# A nanobody interface with Sphingopyxis cytidine deaminase

Target, cytidine deaminase from Sphingopyxis: MTDARDALIAAARDAASRAYAPYSGYHVGAALLLDNGDVVTGANVENASYGLTLCAETAAIAKIANEGWIDRLAEVAIVGGRPDGDALIGSEPVHPCGRCRQILNEAAERSRADIWVHCASGDGTSIATYRLSELLPAAFGPKDLGLITD

Starting nanobody (VHH): QVQLQESGGGLVQAGSSLRLACAATGSFDNIIMMGWYRQAPGKQRGMVAIIDSGTFTDYADSVKGRFTISRDNAKNTVYLQMNSLKPEDTATYYCHAVELRRGGIIQPLLSYWGQGTQVTVSS

Folding the sequences together gives this model.
């Protein structure tokens, strides 16, 4: 059902309002749906040393990792754009960067799921949905280092 | 708790217009999505239109181009403008809201429904 996807995207859009992005002005929010229906969100955290910037997905995954929930990830929604008042502008879907695809893969393998990744535009006019394996084929992860069997 | 108060239903002739309104009141954190669902006798409840707190909207195929959803975030009120009404639009229309509760690591998504308002379209 698209209603559940749309609610998760709305949660990610809400999270983008809490981004710290003084250098780019670009706000990204992420919402993680856990296997019990819980939602955990994050937003990007920029740094004056640009290489230290944390993506929204990374901020959210850090929360579930610290809580011991890294093996409960089911779906992810990501929304990004430039703020204009209470809204985000942008008609193109925001996709996770390569670093964040790797970070999502850690949780997805621990969760034993090829998770859904919903990428939405800031203005909500465009949504692209993927399996994580489409975004990061032939991924390196916990299975390759023997942490996960089966 | 969120209370949803629907208004604007009624009996109209085919080709007419109606505007539904639904106000969210009560004690809540953040209403991140609102929408309208409908249920005709003997049928399952189905989505008609949804809108988030931004500009995202989605519509059932059967109403695209005829119905428009809009939202007044200051009043936490959603509207459904229904144009070119057809007898098959006859149903009970239910308001739906999704609250996101902030303040913790887990942010629950909570679902609320109105009592429904009847829309009847005569041929």
């Amino acid at each position: 059902m698209t209603d559940a996807r749309d609610a998760l995207i709305a949660a990610a859009r809400d999270a983008a309002s809490r981004a710290y992005a003084p250098y780019s002005g670009y706000h990204v929010g992420a919402a993680l749906l856990l296997d019990n229906g819980d939602v955990v969100t994050g937003a990007n955290v920029e740094n004056a040393s640009y290489g230290l910037t944390l993506c929204a997905e990374t901020a959210a995954i850090a929360k579930i990792a610290n809580e011991g929930w890294i093996d409960r990830l089911a779906e992810v929604a990501i929304v990004g754009g430039r703020p204009d008042g209470d809204a985000l502008i942008g008609s193109e879907p925001v996709h996770p960067c390569g670093r964040c695809r790797q970070i999502l893969n850690e949780a997805a393998e621990r969760s034993r799921a090829d998770i859904w990744v919903h990428c939405a535009s800031g203005d909500g006019t465009s949504i692209a949905t993927y399996r994580l394996s489409e975004l990061l084929p032939a991924a390196f992860g916990p299975k390759d280092l023997g942490l996960i069997t089966d | 708790q969120v209370q949803l108060q629907e208004s604007g239903g009624g009996l109209v002739q085919a080709g007419s217009s109606l505007r539904l309104a639904c106000a969210a009141t009560g004690s809540f954190d953040n209403i991140i999505m609102m929408g309208w669902y409908r249920q005709a006798p003997g049928k399952q409840r189905g989505m008609v239109a949804i809108i988030d707190s931004g500009t995202f909207t989605d519509y059932a195929d059967s109403v695209k181009g005829r119905f428009t959803i809009s939202r007044d975030n200051a009043k936490n009120t959603v509207y459904l403008q229904m144009n070119s009404l057809k007898p098959e639009d006859t149903a009970t229309y239910y308001c739906h809201a999704v609250e996101l509760r902030r303040g913790g690591i887990i942010q629950p998504l909570l679902s609320y429904w109105g009592q429904g308002t009847q829309v009847t379209v005569s041929s």

The site comprised the target's N-terminal helix (D3 to R18), a strand (G37 to T41) and nearby residues such as E67 and W69. The nanobody's CDR1 and CDR2 lay against the helix, while CDR3 reached across to the strand. Residues are numbered sequentially along each chain, and belong to the binder unless attributed to the target.

All structures and effects on binding were computed predictions, and none was measured. Each variant was made from the working design, the best so far, and compared with it.

## CDR2 and the target's R13

G54M with F56A came out ahead in the prediction and became the working design. G54 had made no steady contact, whereas methionine reached target R13, S17, D86, A87 and L88. Alanine gave up the phenylalanine's contacts with target D6, G124 and I127 and rested against R13. The long, flexible methionine plausibly filled space between helix and neighboring strand, though the two mutations were not separated.

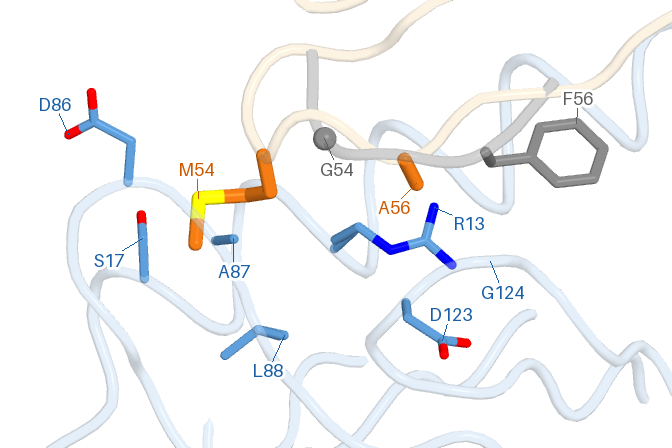
G54M and F56A near target R13, S17, D86, A87 and L88, with old side chains gray, new ones orange and target residues blue. Throughout, dashed lines are the polar contacts of just the one model drawn; a bond that most other predictions lack is treated as absent in the text.

A56I with T57I was a poorer predicted binder. I56 added contacts with target D123 and G124, but I57 lost the threonine's faint touch on them, and the hydrogen bond from S53 to target D14 disappeared. The extra bulk may have displaced the loop.

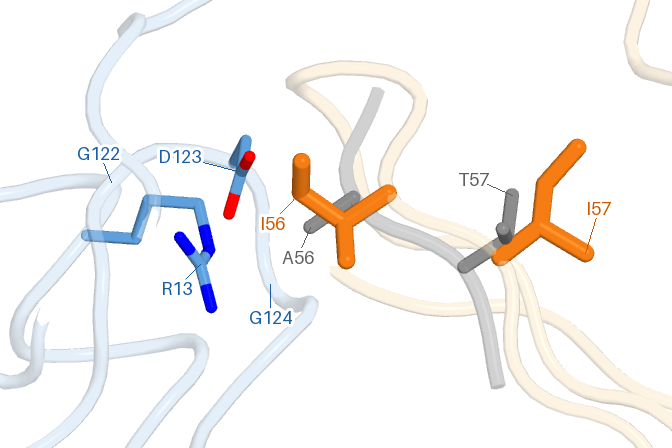
A56I and T57I with target R13, D123 and G124.

## The loops around the target's D14

R102Y left the prediction essentially unchanged and was not kept. Arginine had formed a salt bridge with target D14 while sitting near the like-charged R18. Tyrosine hydrogen-bonded to the former and leaned on the latter, so relief from repulsion may have offset the lost bridge.

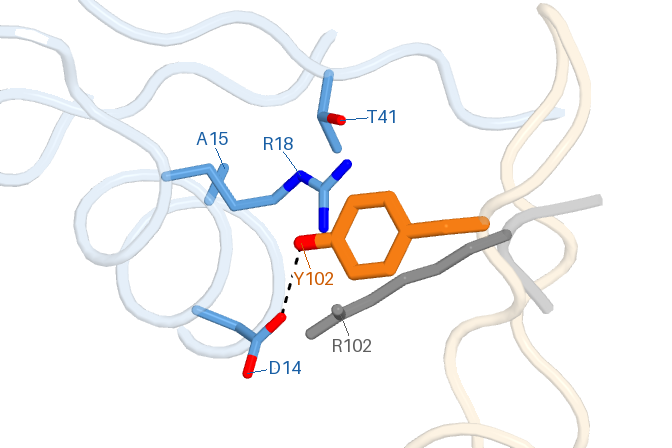
R102Y with target D14 and R18.

With I32S and L109F, the modelled interaction became much weaker. I32 had covered target A10, A11 and D14, while serine only grazed A10. F109 kept the leucine's contacts with target A7 and V39 and added L8 and A11. The likelier cause was the loss of nonpolar cover over the helix's alanines.

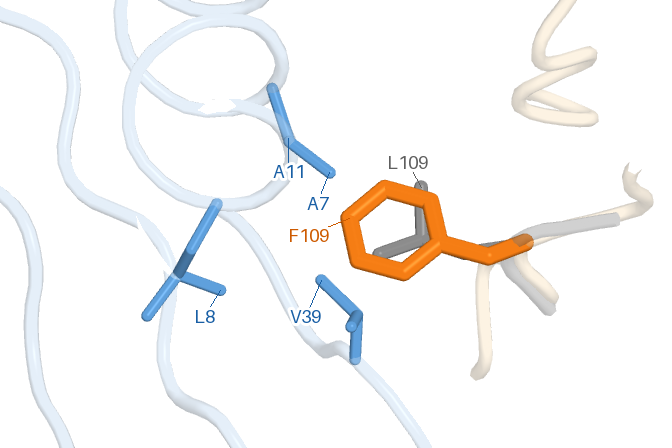
L109F with target A7, L8, A11 and V39.

I32G with S53L also fell far behind in the prediction. Glycine hardly reached target A10, and L53 exchanged the hydrogen bond to target D14 for a glancing contact with D86. Both large drops involved shrinking I32, which suggested that its bulk mattered, although it was never mutated alone.

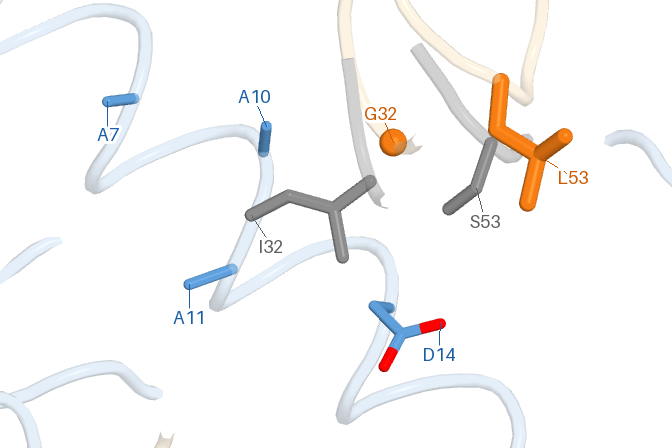
I32G and S53L with target A10, A11 and D14.

## CDR3 and the rim of the site

N30Y with I106T made no appreciable predicted difference and was set aside. Tyrosine preserved the asparagine's hydrogen bond to target D14, and threonine, branched like isoleucine, still lay against target D38 and W69.

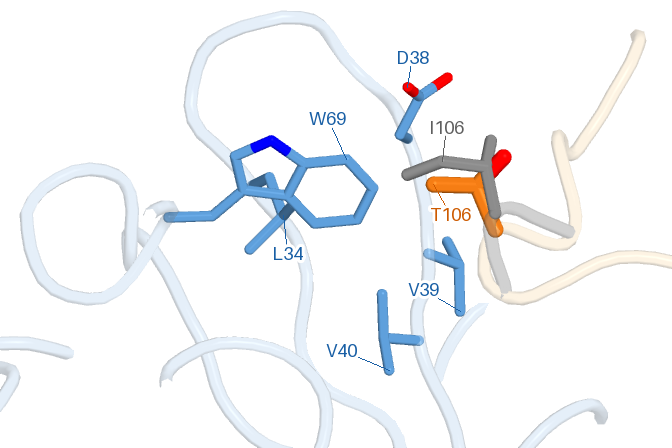
I106T with target D38 and W69.

V98Y with P108R gave a better predicted binder, and both mutations were carried forward. Tyrosine settled against target A7, which valine had only brushed. Arginine formed a salt bridge with target D38, where proline had offered no steady contact. Either gain could have outweighed the accompanying loss of the bridge between R102 and target D14.

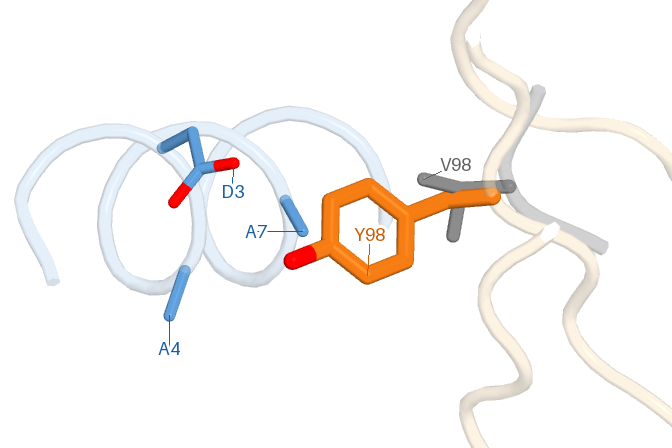
V98Y with target D3, A4 and A7.

The modelled interaction weakened with N30D and Y98L. Aspartate lost the hydrogen bond to target D14, as might be expected when two carboxylates face each other. Leucine still touched target A7, but M33 lost its contacts with target D6 and A7. Either mutation could have been responsible.

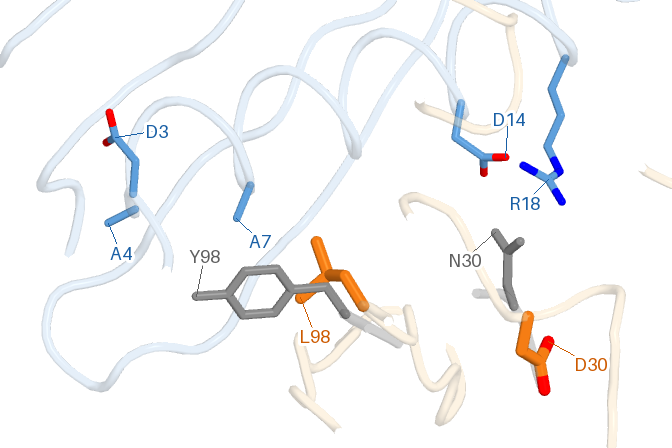
N30D and Y98L with target D3, A7, D14 and R18.

## The target's helix and flanking strands

M54L with Q107D was a far poorer predicted binder. Leucine retained only target R13, losing S17, D86, A87 and L88. D107 kept the glutamine's hydrogen bonds to target V39 and T41. The contacts pointed to leucine's shorter, branched shape, although a cost from the new negative charge could not be excluded.

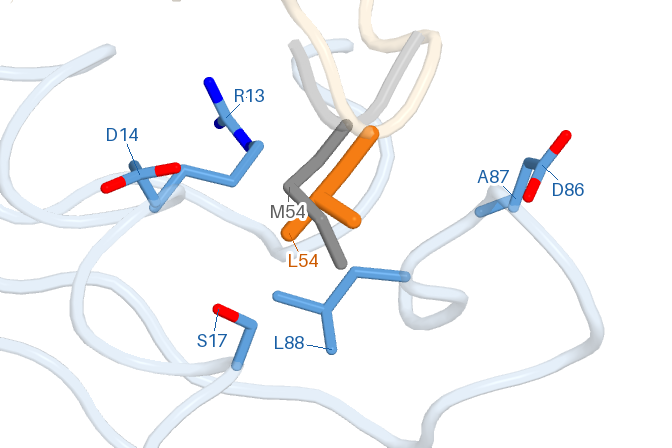
M54L with target R13, S17, D86, A87 and L88.

D52T with L109V came out behind in the prediction. D52 had touched target A10 and formed a salt bridge with R13, and neutral threonine scarcely reached either. Valine likewise withdrew from target A7. New hydrogen bonds from M54 and T55 to target L88 and D86, respectively, apparently did not compensate.

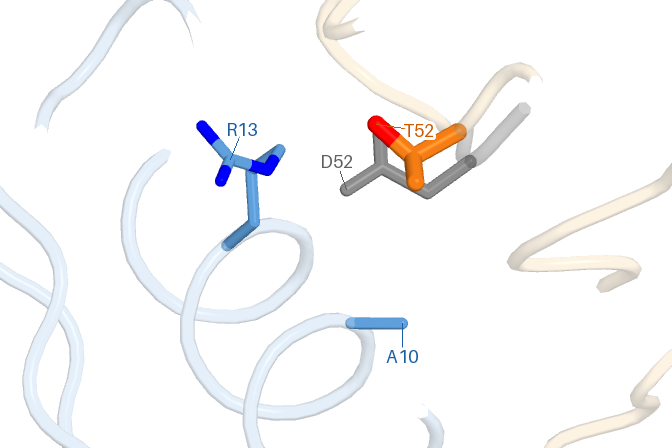
D52T with target A10 and R13.

L109F alone was level with the working design in the prediction and was not adopted. The ring extended the contact from target A7 to L8, A11 and V39 without evident benefit. This tolerance further implicated I32S in the earlier drop, though the background had since changed.

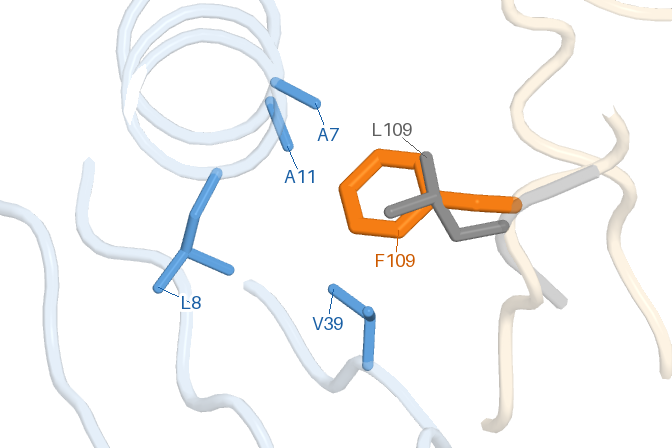
L109F with target A7, L8, A11 and V39.

## CDR3 along the target's V39 strand

Predicted binding held steady with T57K and I106V, so neither was kept. Lysine, like threonine, only skimmed target G124, and valine maintained the contacts with target D38 and W69.

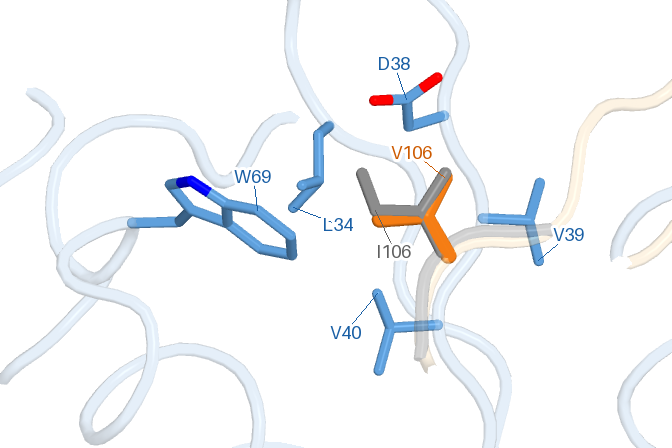
I106V with target D38 and W69.

Q107G strengthened the modelled interaction and entered the working design. The hydrogen bond to target T41 was lost, but the backbone-to-backbone bond with target V39 remained. R108 gained a hydrogen bond to the backbone of target N36 and a contact with G37, while Y98 reached target D3. Glycine's flexibility may have let the loop sit more comfortably along the strand.

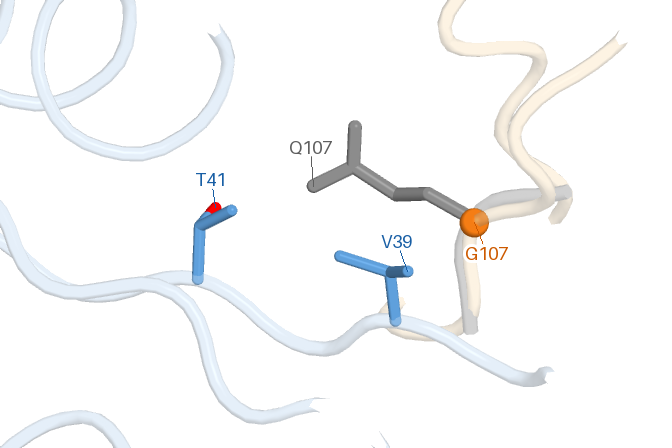
Q107G with target V39 and T41.

Y98I with G107N made a poorer predicted binder. Isoleucine kept target A7 but lost D3. Asparagine added contacts with target V39, including another hydrogen bond, while L100 lost its hold on that residue. Losing the aromatic ring, the glycine's freedom or both could explain the decline.

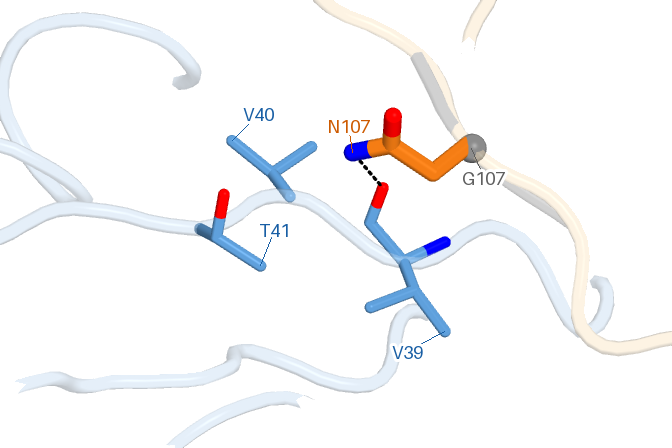
G107N with target V39, V40 and T41.

N30R with L109F produced no clear change in the prediction and was not kept. Arginine turned the hydrogen bond to target D14 into a salt bridge but approached the positive R18, effects that may have cancelled. Phenylalanine again added target L8 and A11.

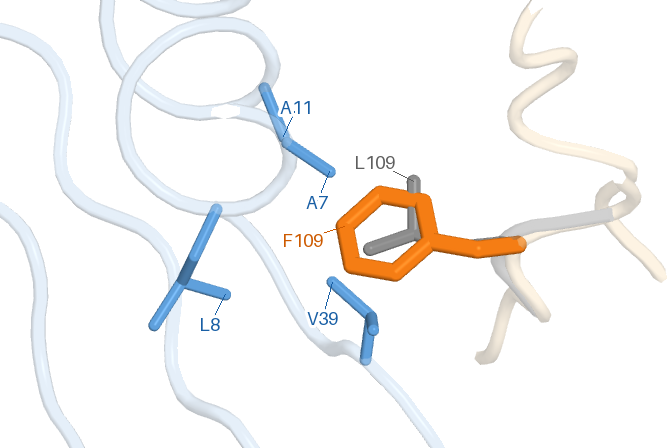
L109F with target A7, L8, A11 and V39.

## The whole interface

The best design carried G54M, F56A, V98Y, Q107G and P108R. It was a far better predicted binder than the start, with a confidently modelled interface.

Final nanobody: QVQLQESGGGLVQAGSSLRLACAATGSFDNIIMMGWYRQAPGKQRGMVAIIDSMTATDYADSVKGRFTISRDNAKNTVYLQMNSLKPEDTATYYCHAYELRRGGIIGRLLSYWGQGTQVTVSS

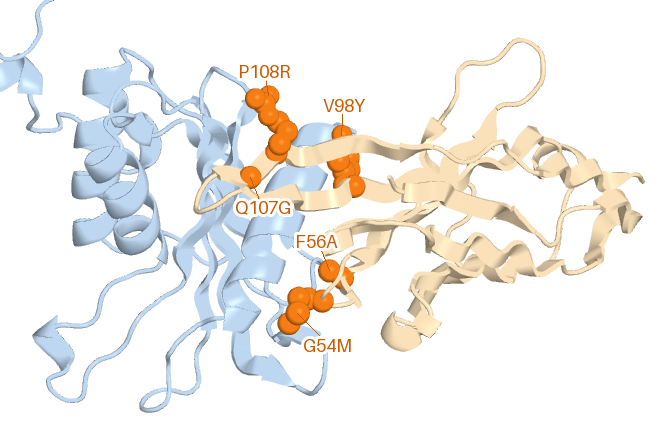
The final complex, with the target pale blue, the binder pale orange and side chains that differ from the start as orange spheres.

Along the target's helix, the predictions favored nonpolar cover for the alanines, with polar partners for the charges beside them. That meant I32 over target A10 and A11, Y98 at target D3 and A7, D52 opposite target R13, and hydrogen bonds from N30 and S53 to target D14. Long, unbranched M54, accompanied by small A56, spanned the gap to target D86–L88.

Along the strand, they favored glycine at 107, pairing through its backbone with target V39, and arginine at 108 facing target D38. Positions 57, 102 and 106 tolerated some substitution, and 109 accepted leucine or phenylalanine.

The predictions argued against shrinking 32 or 109, branched residues at 54 or 56, removing the acid at 52 or the ring at 98, and placing an acid at 30 beside target D14. These cautions all came from paired mutations, so each remained an inference.